# Fitting a minibinder to a DUF2383 domain

The binder covers a helical surface on a DUF2383 domain-containing protein from Desulfonatronospira. That surface is rich in lysine and arginine, with acidic and uncharged side chains among them. The 89-residue minibinder meets it with its second and third helices.

Target sequence: MSLKNFGGVLDYAIAMEKQDGGFIQQAMNNPDMQDCSELLQALAKENLKNAKNLARARQENISEMILEPVQGLEEKSYQLSQPDAEGISRPEIMQLLQRMEERAQQFYTDAAEKIRPVSDVFSTFQKLAKKRKARIEKLNPVLEN

Starting binder: SFEAALRATKITVVNALLAGLDAGLLPEGVRAVEKIRRQLILDARAKAKTKKDIDEVDEFDDEILDVLNAYDDTGNADEAKAELRAILQ

Computed backbone of the complex, before any changes:
Amino acid sequence: MSLKNFGGVLDYAIAMEKQDGGFIQQAMNNPDMQDCSELLQALAKENLKNAKNLARARQENISEMILEPVQGLEEKSYQLSQPDAEGISRPEIMQLLQRMEERAQQFYTDAAEKIRPVSDVFSTFQKLAKKRKARIEKLNPVLEN
Amino acid sequence: SFEAALRATKITVVNALLAGLDAGLLPEGVRAVEKIRRQLILDARAKAKTKKDIDEVDEFDDEILDVLNAYDDTGNADEAKAELRAILQ
Repeated sequence: MSLKNFGGVLDYAIAMEKQDGGFIQQAMNNPDMQDCSELLQALAKENLKNAKNLARARQENISEMILEPVQGLEEKSYQLSQPDAEGISRPEIMQLLQRMEERAQQFYTDAAEKIRPVSDVFSTFQKLAKKRKARIEKLNPVLEN
Repeated sequence: SFEAALRATKITVVNALLAGLDAGLLPEGVRAVEKIRRQLILDARAKAKTKKDIDEVDEFDDEILDVLNAYDDTGNADEAKAELRAILQ
């Protein structure tokens, strides 16, 4: 996906939400994560809702904005390797969950600023950055166990 | 006041969505109604003066999106209308 136009930025956001939800669902299947299953399920459901809401925003803008240029976003800055969570330890899963949320928060913060001149969707990205920060705060207590 | 402006925004958004449901525009006719909704939300956000004000606008936006997503899943216009009216309660 190209972060060089508005449609590409939205497509990246949608894919990121689906990937992150998928990783959380894999983590729920790891026996070491069973005590967190209700929290993880709620977070994965939120990822699917975020993807639906972003797809709605994309559809609302399809004819006007898809090819509008966007500058200053590099895909490699937001790449995250997500191995199969069933095959790694609980400390590794928790570290990757934290990095996943921090990457998403940074992406939404940066993307909101870069699309602001071309799209009202910047406010949706600001809202999603807040949601990712709140998710990090929900995960912190579980990291201590 | 911000509270009065947000209330007026909520009433306008809900009434536009109710009218769209009555005309059979949702979900395929959604683009015009969604542009009106999005513009009204952005206008309300621009009038916000505190973080609490922004959070209230974002919460309203989420309530509306939840109704729209449920309607996309069920096609139940009567439930969607009831949920929209409840937002104004």

Every structure and outcome here is a computed prediction, with no affinity measurement behind it. Each candidate makes replacements in the parent, the best binder so far, and is compared with it.

## 1. Position 61

What does D to T at position 61 do, given that this binder aspartate forms a salt bridge with target K127?

It is predicted to weaken binding sharply, and no reliable pose emerges. Threonine has no charge to offer the lysine, which probably explains the loss.

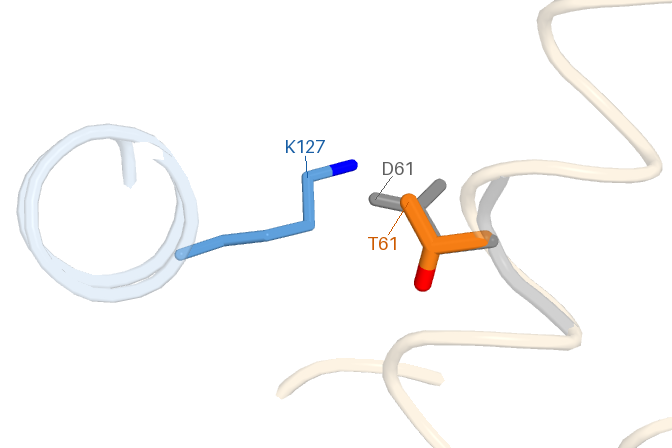
D to T at position 61 beside target K127, laid onto the parent's pose, with the old side chain gray, the new one orange and target residues blue. Only one of the repeated predictions is pictured each time, with dashes for its possible hydrogen bonds; some don't hold up in repeat predictions, and the text doesn't count them.

## 2. Position 89

What about Q to A at position 89, the binder's last residue, which makes no lasting target contact?

Predicted affinity is essentially unchanged, and the parent stays. Alanine also remains clear of the target, so this loop position seems to matter little.

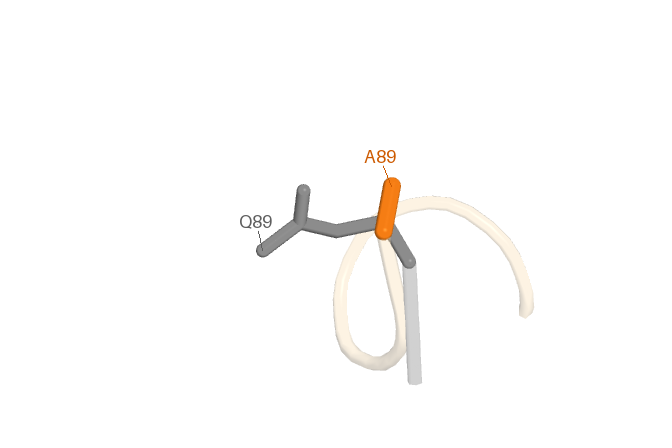
Q to A at position 89, with no target residue close enough to draw.

## 3. Positions 38 and 58

How do R to T at position 38 and D to E at position 58 fare? The arginine packs and pairs with target E60; the aspartate rests on target K127 and bridges to K130.

The candidate underperforms in silico. Binder E58 keeps those contacts, while T38 hydrogen-bonds to target E60 and touches D120. Neighboring packing on target E60, F122 and S123 disappears. The lost arginine salt bridge is a plausible cause, though neither replacement is tested alone.

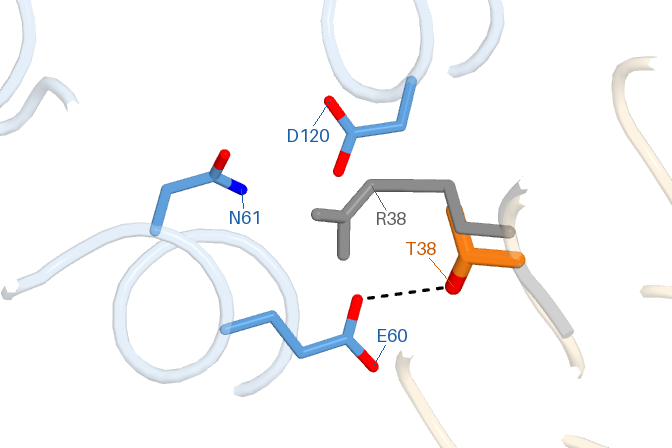
R to T at position 38 with target E60, N61 and D120.

## 4. Position 69

The binder's N69 hydrogen-bonds to target N53 and R56. What follows from N to Q at position 69?

A large drop in affinity is expected. Glutamine lies against target K52 instead, and the binder shifts, gaining contacts at N53, A57 and S119 but losing F122 and salt bridges to E64 and K52. The extra methylene apparently carries the amide past its former partners.

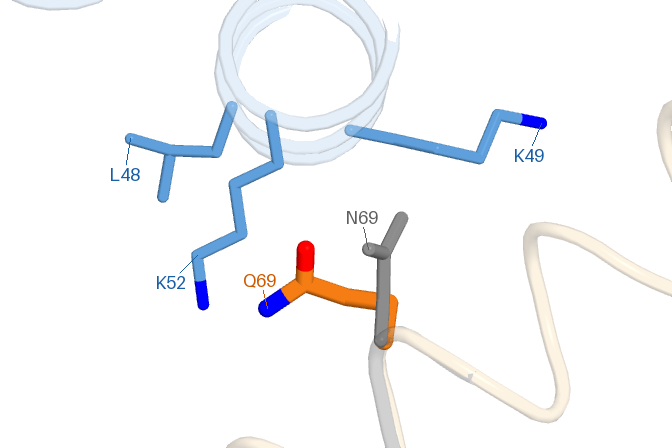
N to Q at position 69 with target L48, K49 and K52, the old binder laid onto the new pose.

## 5. Positions 35, 65, 68 and 72

What comes of K to Y at position 35, L to A at position 65, L to Q at position 68 and D to Q at position 72? The lysine pairs with target E64, the leucines cover N53 and R56 respectively, and the aspartate pairs with R56.

Together they are predicted to weaken binding. Binder Y35 only grazes target D120, and the other new residues skim N53 or R56. A new hydrogen bond from binder Q39 to target D120 seems poor compensation for the lost charge pairing and packing.

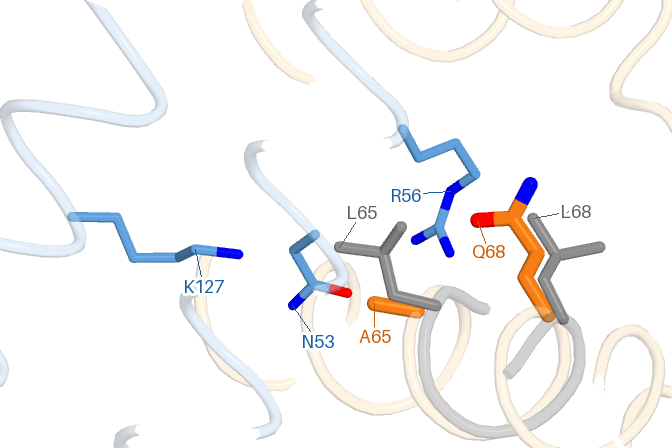
L to A at position 65 and L to Q at position 68 with target N53, R56 and K127.

## 6. Positions 67 and 72

What happens with V to A at position 67, which has no settled target contact, and D to E at position 72, which bridges to target R56?

The candidate performs about like the parent in silico and is not kept. Glutamate preserves the bridge and alanine stays off the target, although binder L68 stops packing on R56. Either acid appears workable here.

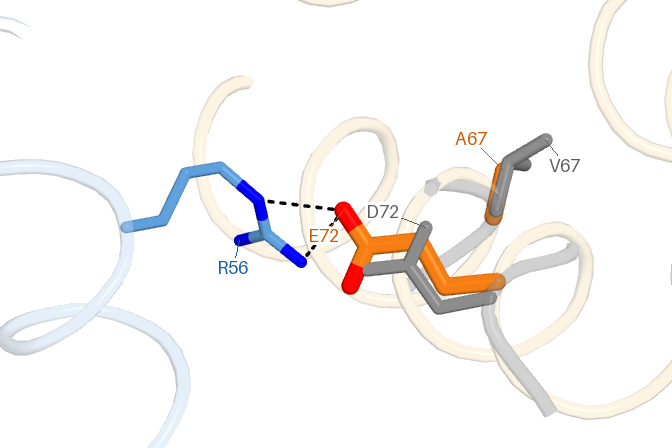
D to E at position 72 and V to A at position 67 with target R56.

## 7. Positions 63, 68, 69 and 72

What is the effect of E to Q at position 63, L to V at position 68, N to D at position 69 and D to E at position 72? The first has no regular target contact. The others meet target R56 through packing, a hydrogen bond and a salt bridge respectively, and the asparagine also bonds to N53.

This set is expected to enhance affinity and becomes the parent. Binder V68 and E72 retain their R56 contacts, D69 now forms a salt bridge with it, and Q63 remains unengaged. Elsewhere, binder R38 gains target V121, binder E34 eases away from target E60, and the bridge to target E64 goes. More negative charge around R56 may help, but the replacements share the credit.

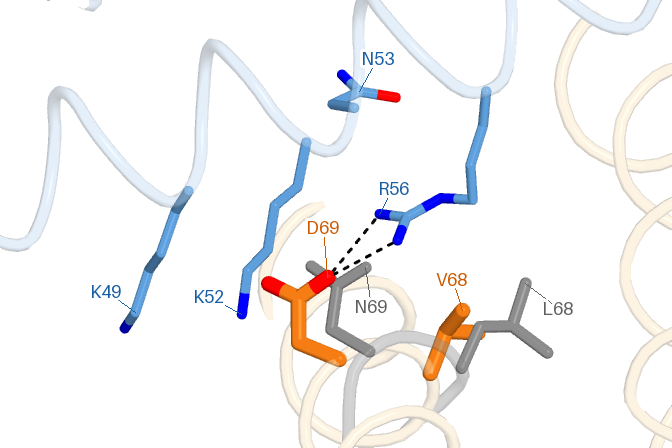
N to D at position 69 and L to V at position 68 with target K49, K52, N53 and R56.

## 8. Positions 30 and 39

Binder V30 has no stable target contact, and Q39 just brushes target D120. How do V to A at position 30 and Q to A at position 39 compare?

The pair outperforms the parent in silico, and both are carried forward. The contacts are unchanged and do not explain the gain. Alanine's preference for helices could contribute.

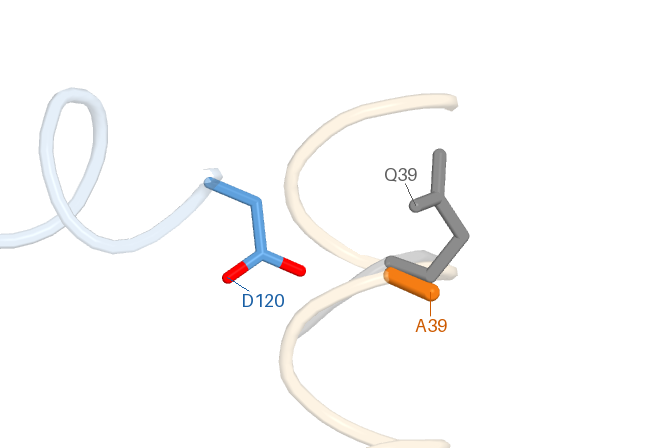
Q to A at position 39 with target D120.

## 9. Positions 37, 39, 62 and 69

What results from R to W at position 37, A to R at position 39, D to E at position 62 and D to W at position 69? The first two lightly touch target N53 and D120 respectively; D62 pairs with target K127 and K131, and D69 with R56.

Binding is predicted to be much weaker. Binder W37 and R39 find no lasting partners, E62 adds target K49 to its bridges, and W69 lies across K49, K52 and N53. Position 69 thus loses its R56 bridge, while binder R38 approaches that like-charged arginine. Both changes could hurt.

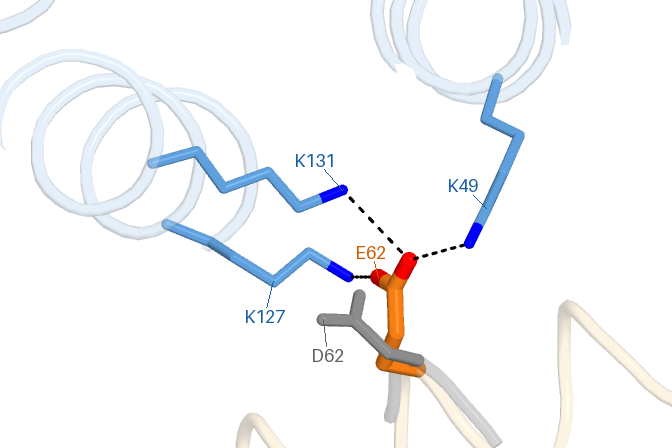
D to E at position 62 with target K49, K127 and K131.

## 10. Positions 65 and 73

Binder L65 sits against target N53, and D73 pairs with target K52. What do L to F at position 65 and D to N at position 73 bring?

They are expected to reduce affinity greatly, and the complex cannot be modelled with confidence. The ring may crowd the interface, or neutralizing the aspartate may cost its salt bridge.

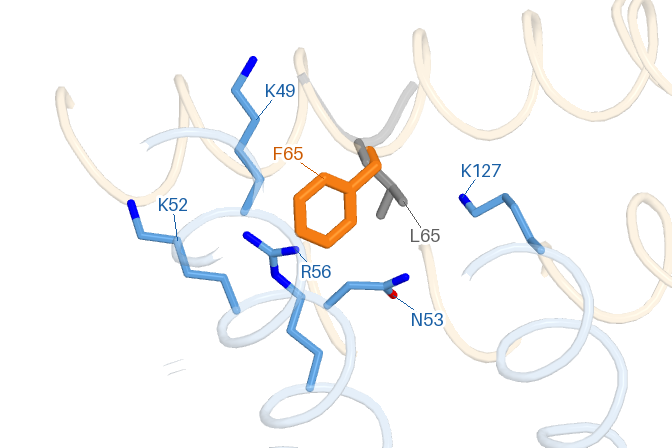
L to F at position 65, laid onto the parent's pose, with target K49, K52, N53, R56 and K127.

## 11. Positions 39, 54, 55 and 72

What about A to I at position 39, I to F at position 54, D to H at position 55 and E to Q at position 72? The first two graze target D120 and K130 respectively, while the acids bridge to K130 and R56.

In silico, this candidate falls far below the parent and has no trustworthy pose. Removing acids from both ends of the third helix's binding face is a likely factor, though added bulk may matter too.

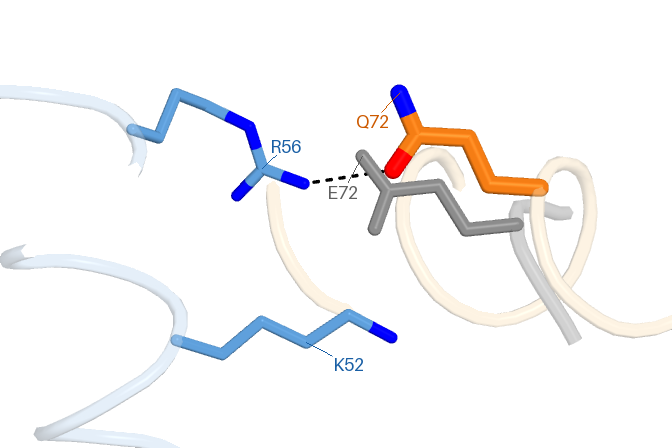
E to Q at position 72 with target K52 and R56.

## 12. Positions 39, 58, 61 and 66

How does the binder respond to A to Q at position 39, D to Q at position 58, D to E at position 61 and D to E at position 66? The alanine brushes target D120, and the aspartates pair with target K130, K127 and K49 in that order.

The prediction is for far weaker binding, with no dependable placement. Position 58 loses its charge, and the longer acids may meet their lysines less well. These effects cannot be separated.

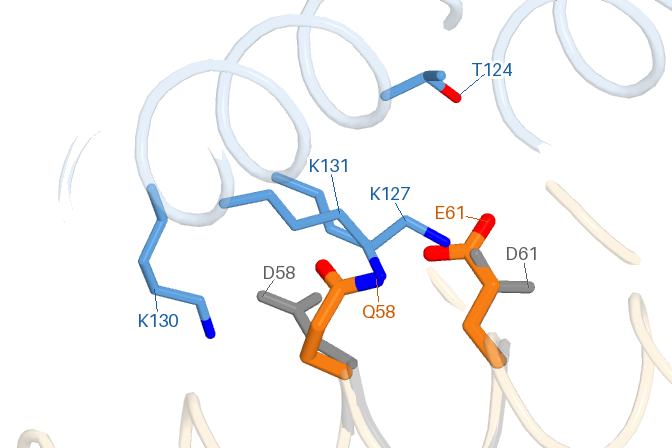
D to Q at position 58 and D to E at position 61, laid onto the parent's pose, with target T124, K127, K130 and K131.

## 13. Positions 29 and 72

What follows from G to P at position 29, which holds no target contact, and E to D at position 72, which pairs with target R56?

Affinity is expected to fall. The bridge survives and proline stays off the target, so contacts offer no explanation. Since the two acids looked comparable in candidate 6, proline's constraint on the second helix is the likelier cause.

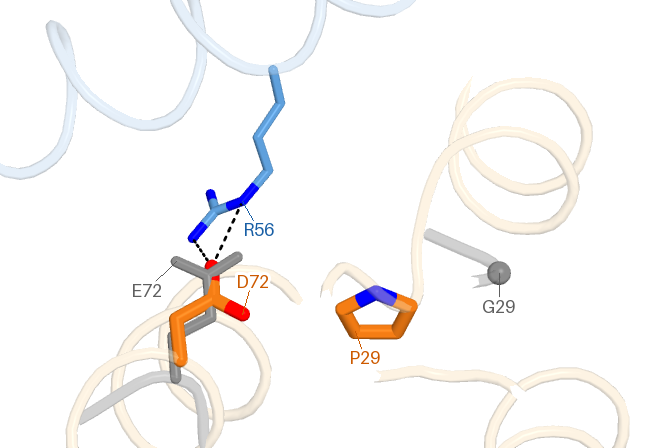
E to D at position 72 and G to P at position 29 with target R56.

## 14. Position 54

Binder I54 makes only glancing contact with target K130. What does I to Q at position 54 change?

It underperforms the parent in silico. Glutamine also grazes K130, but binder D58 no longer packs against that lysine. Isoleucine may help hold this stretch of helix in place.

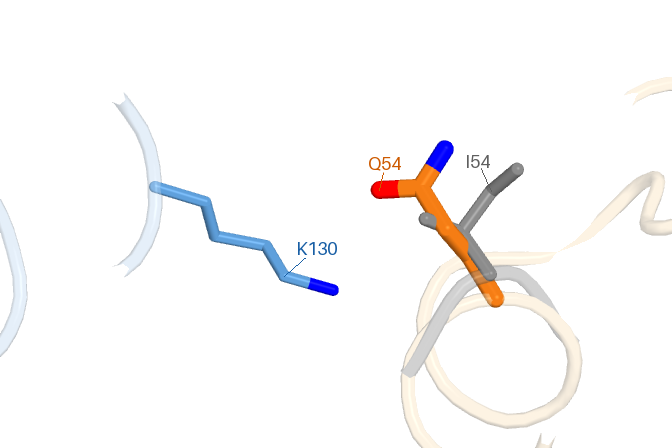
I to Q at position 54 with target K130.

## 15. Position 34

What happens with E to D at position 34, where the binder's glutamate skims target R56 and E60?

The replacement is predicted to strengthen binding and joins the parent. Aspartate packs against both residues, and binder L42 gains contact with target S123. The shorter side chain seems to allow a closer fit, despite its like charge near E60.

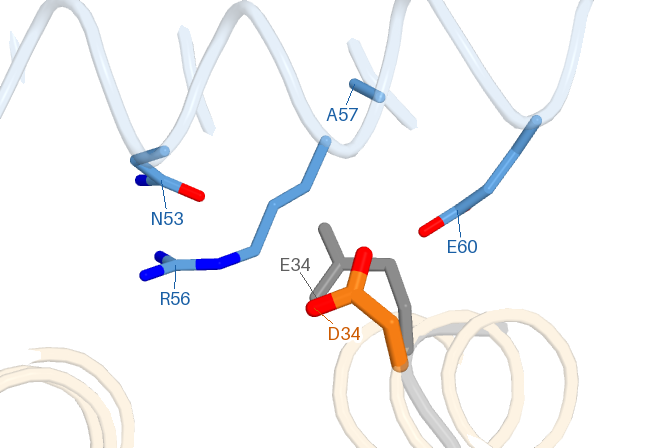
E to D at position 34 with target N53, R56, A57 and E60.

## 16. Positions 31, 54, 62 and 69

How do R to H at position 31, I to D at position 54, D to S at position 62 and D to Y at position 69 fare? In order, the old residues rest on target E60, graze K130, pair with K127 and K131, and pair with R56.

A steep loss of affinity is predicted, without a credible pose. Losing the acids at 62 and 69 may be responsible, but the other replacements cannot be excluded.

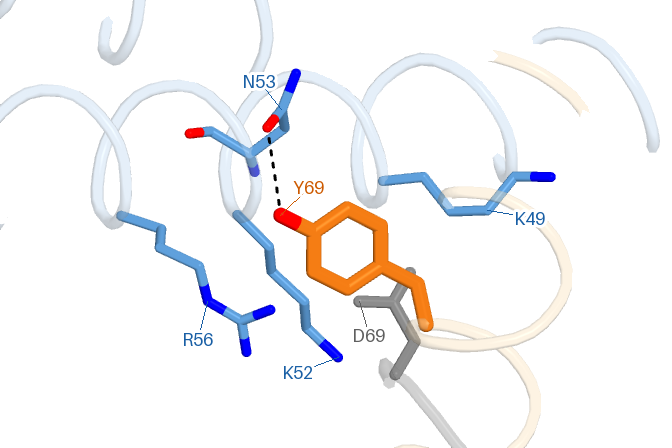
D to Y at position 69 with target K49, K52, N53 and R56.

## 17. Positions 38 and 69

Binder R38 bridges to target E60 and packs on A57, D120 and V121, while D69 pairs with target R56. What comes of R to K at position 38 and D to N at position 69?

The candidate underperforms by a wide margin in silico. Lysine packs and pairs with target D120 alone. Asparagine touches target K52 and hydrogen-bonds to N53 and R56. Arginine's broad contact and aspartate's charge may both be missed.

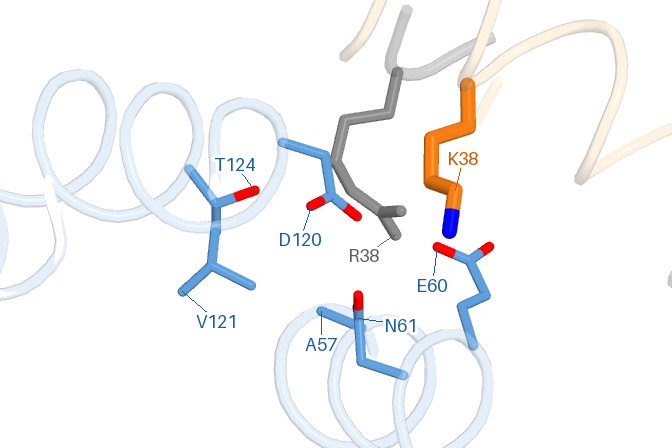
R to K at position 38 with target A57, E60, N61, D120, V121 and T124.

## 18. Positions 34 and 69

What about D to E at position 34, which lies against target R56 and E60, with D to N at position 69, which bridges to R56?

These are expected to reduce affinity sharply. Glutamate still meets both residues, but binder L42 loses target S123, and asparagine substitutes hydrogen bonds to N53 and R56 for the bridge. Undoing candidate 15 probably explains part of the drop, and the missing charge at 69 the rest.

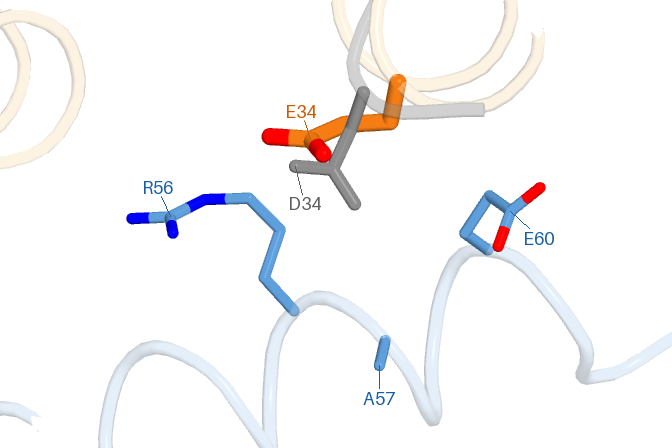
D to E at position 34 with target R56, A57 and E60.

## 19. Position 34

What does D to W at position 34 do, given the aspartate's packing on target R56 and E60?

It is predicted to weaken binding considerably. Tryptophan keeps only E60, while binder K35 loses target E60 and binder L42 loses target S123. As with glutamate, a larger side chain seems to hinder close seating.

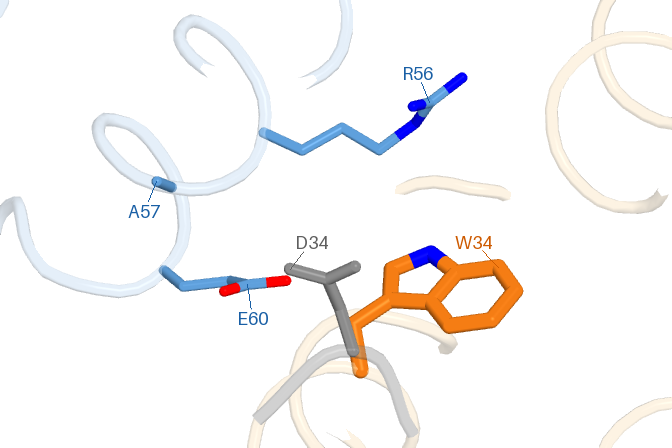
D to W at position 34 with target R56, A57 and E60.

## What does this target want from a binder?

Candidate 15, which includes the replacements from candidates 7 and 8, is the best overall. It far outperforms the starting binder in silico, with a confidently modelled interface.

Final binder: SFEAALRATKITVVNALLAGLDAGLLPEGARAVDKIRRALILDARAKAKTKKDIDEVDEFDDQILDVVDAYEDTGNADEAKAELRAILQ

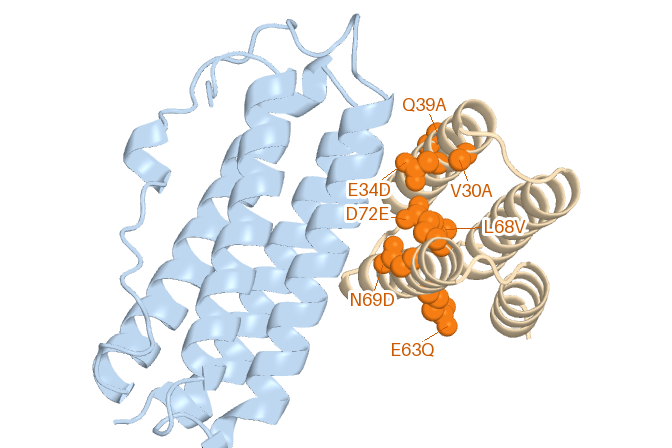
The final complex, with the target pale blue, the binder pale orange and side chains that differ from the start as orange spheres.

The predictions favor an acidic third helix facing the target's basic residues. Binder D55 and D58 meet target K130, D61 and D62 meet K127, D62 also reaches K131, D66 meets K49, and D73 meets K52. Target R56 is best served by aspartate at binder position 69 and an acid at 72. Moderately sized hydrophobic residues, binder L65 and V68, cover target N53 and R56, with I54 at the edge.

On the second helix, the predictions favor a compact aspartate at 34 and an arginine at 38 that spans target E60, A57, D120 and V121. Binder L42 supplies packing on target D120, F122 and S123, and alanines suit the peripheral positions 30 and 39.

They argue against neutralizing the interface acids, enlarging positions 34 or 69, and making position 54 polar. The evidence is most direct for the single replacements at 34, 54, 61 and 69; the other preferences are inferred from combined changes or modelled contacts.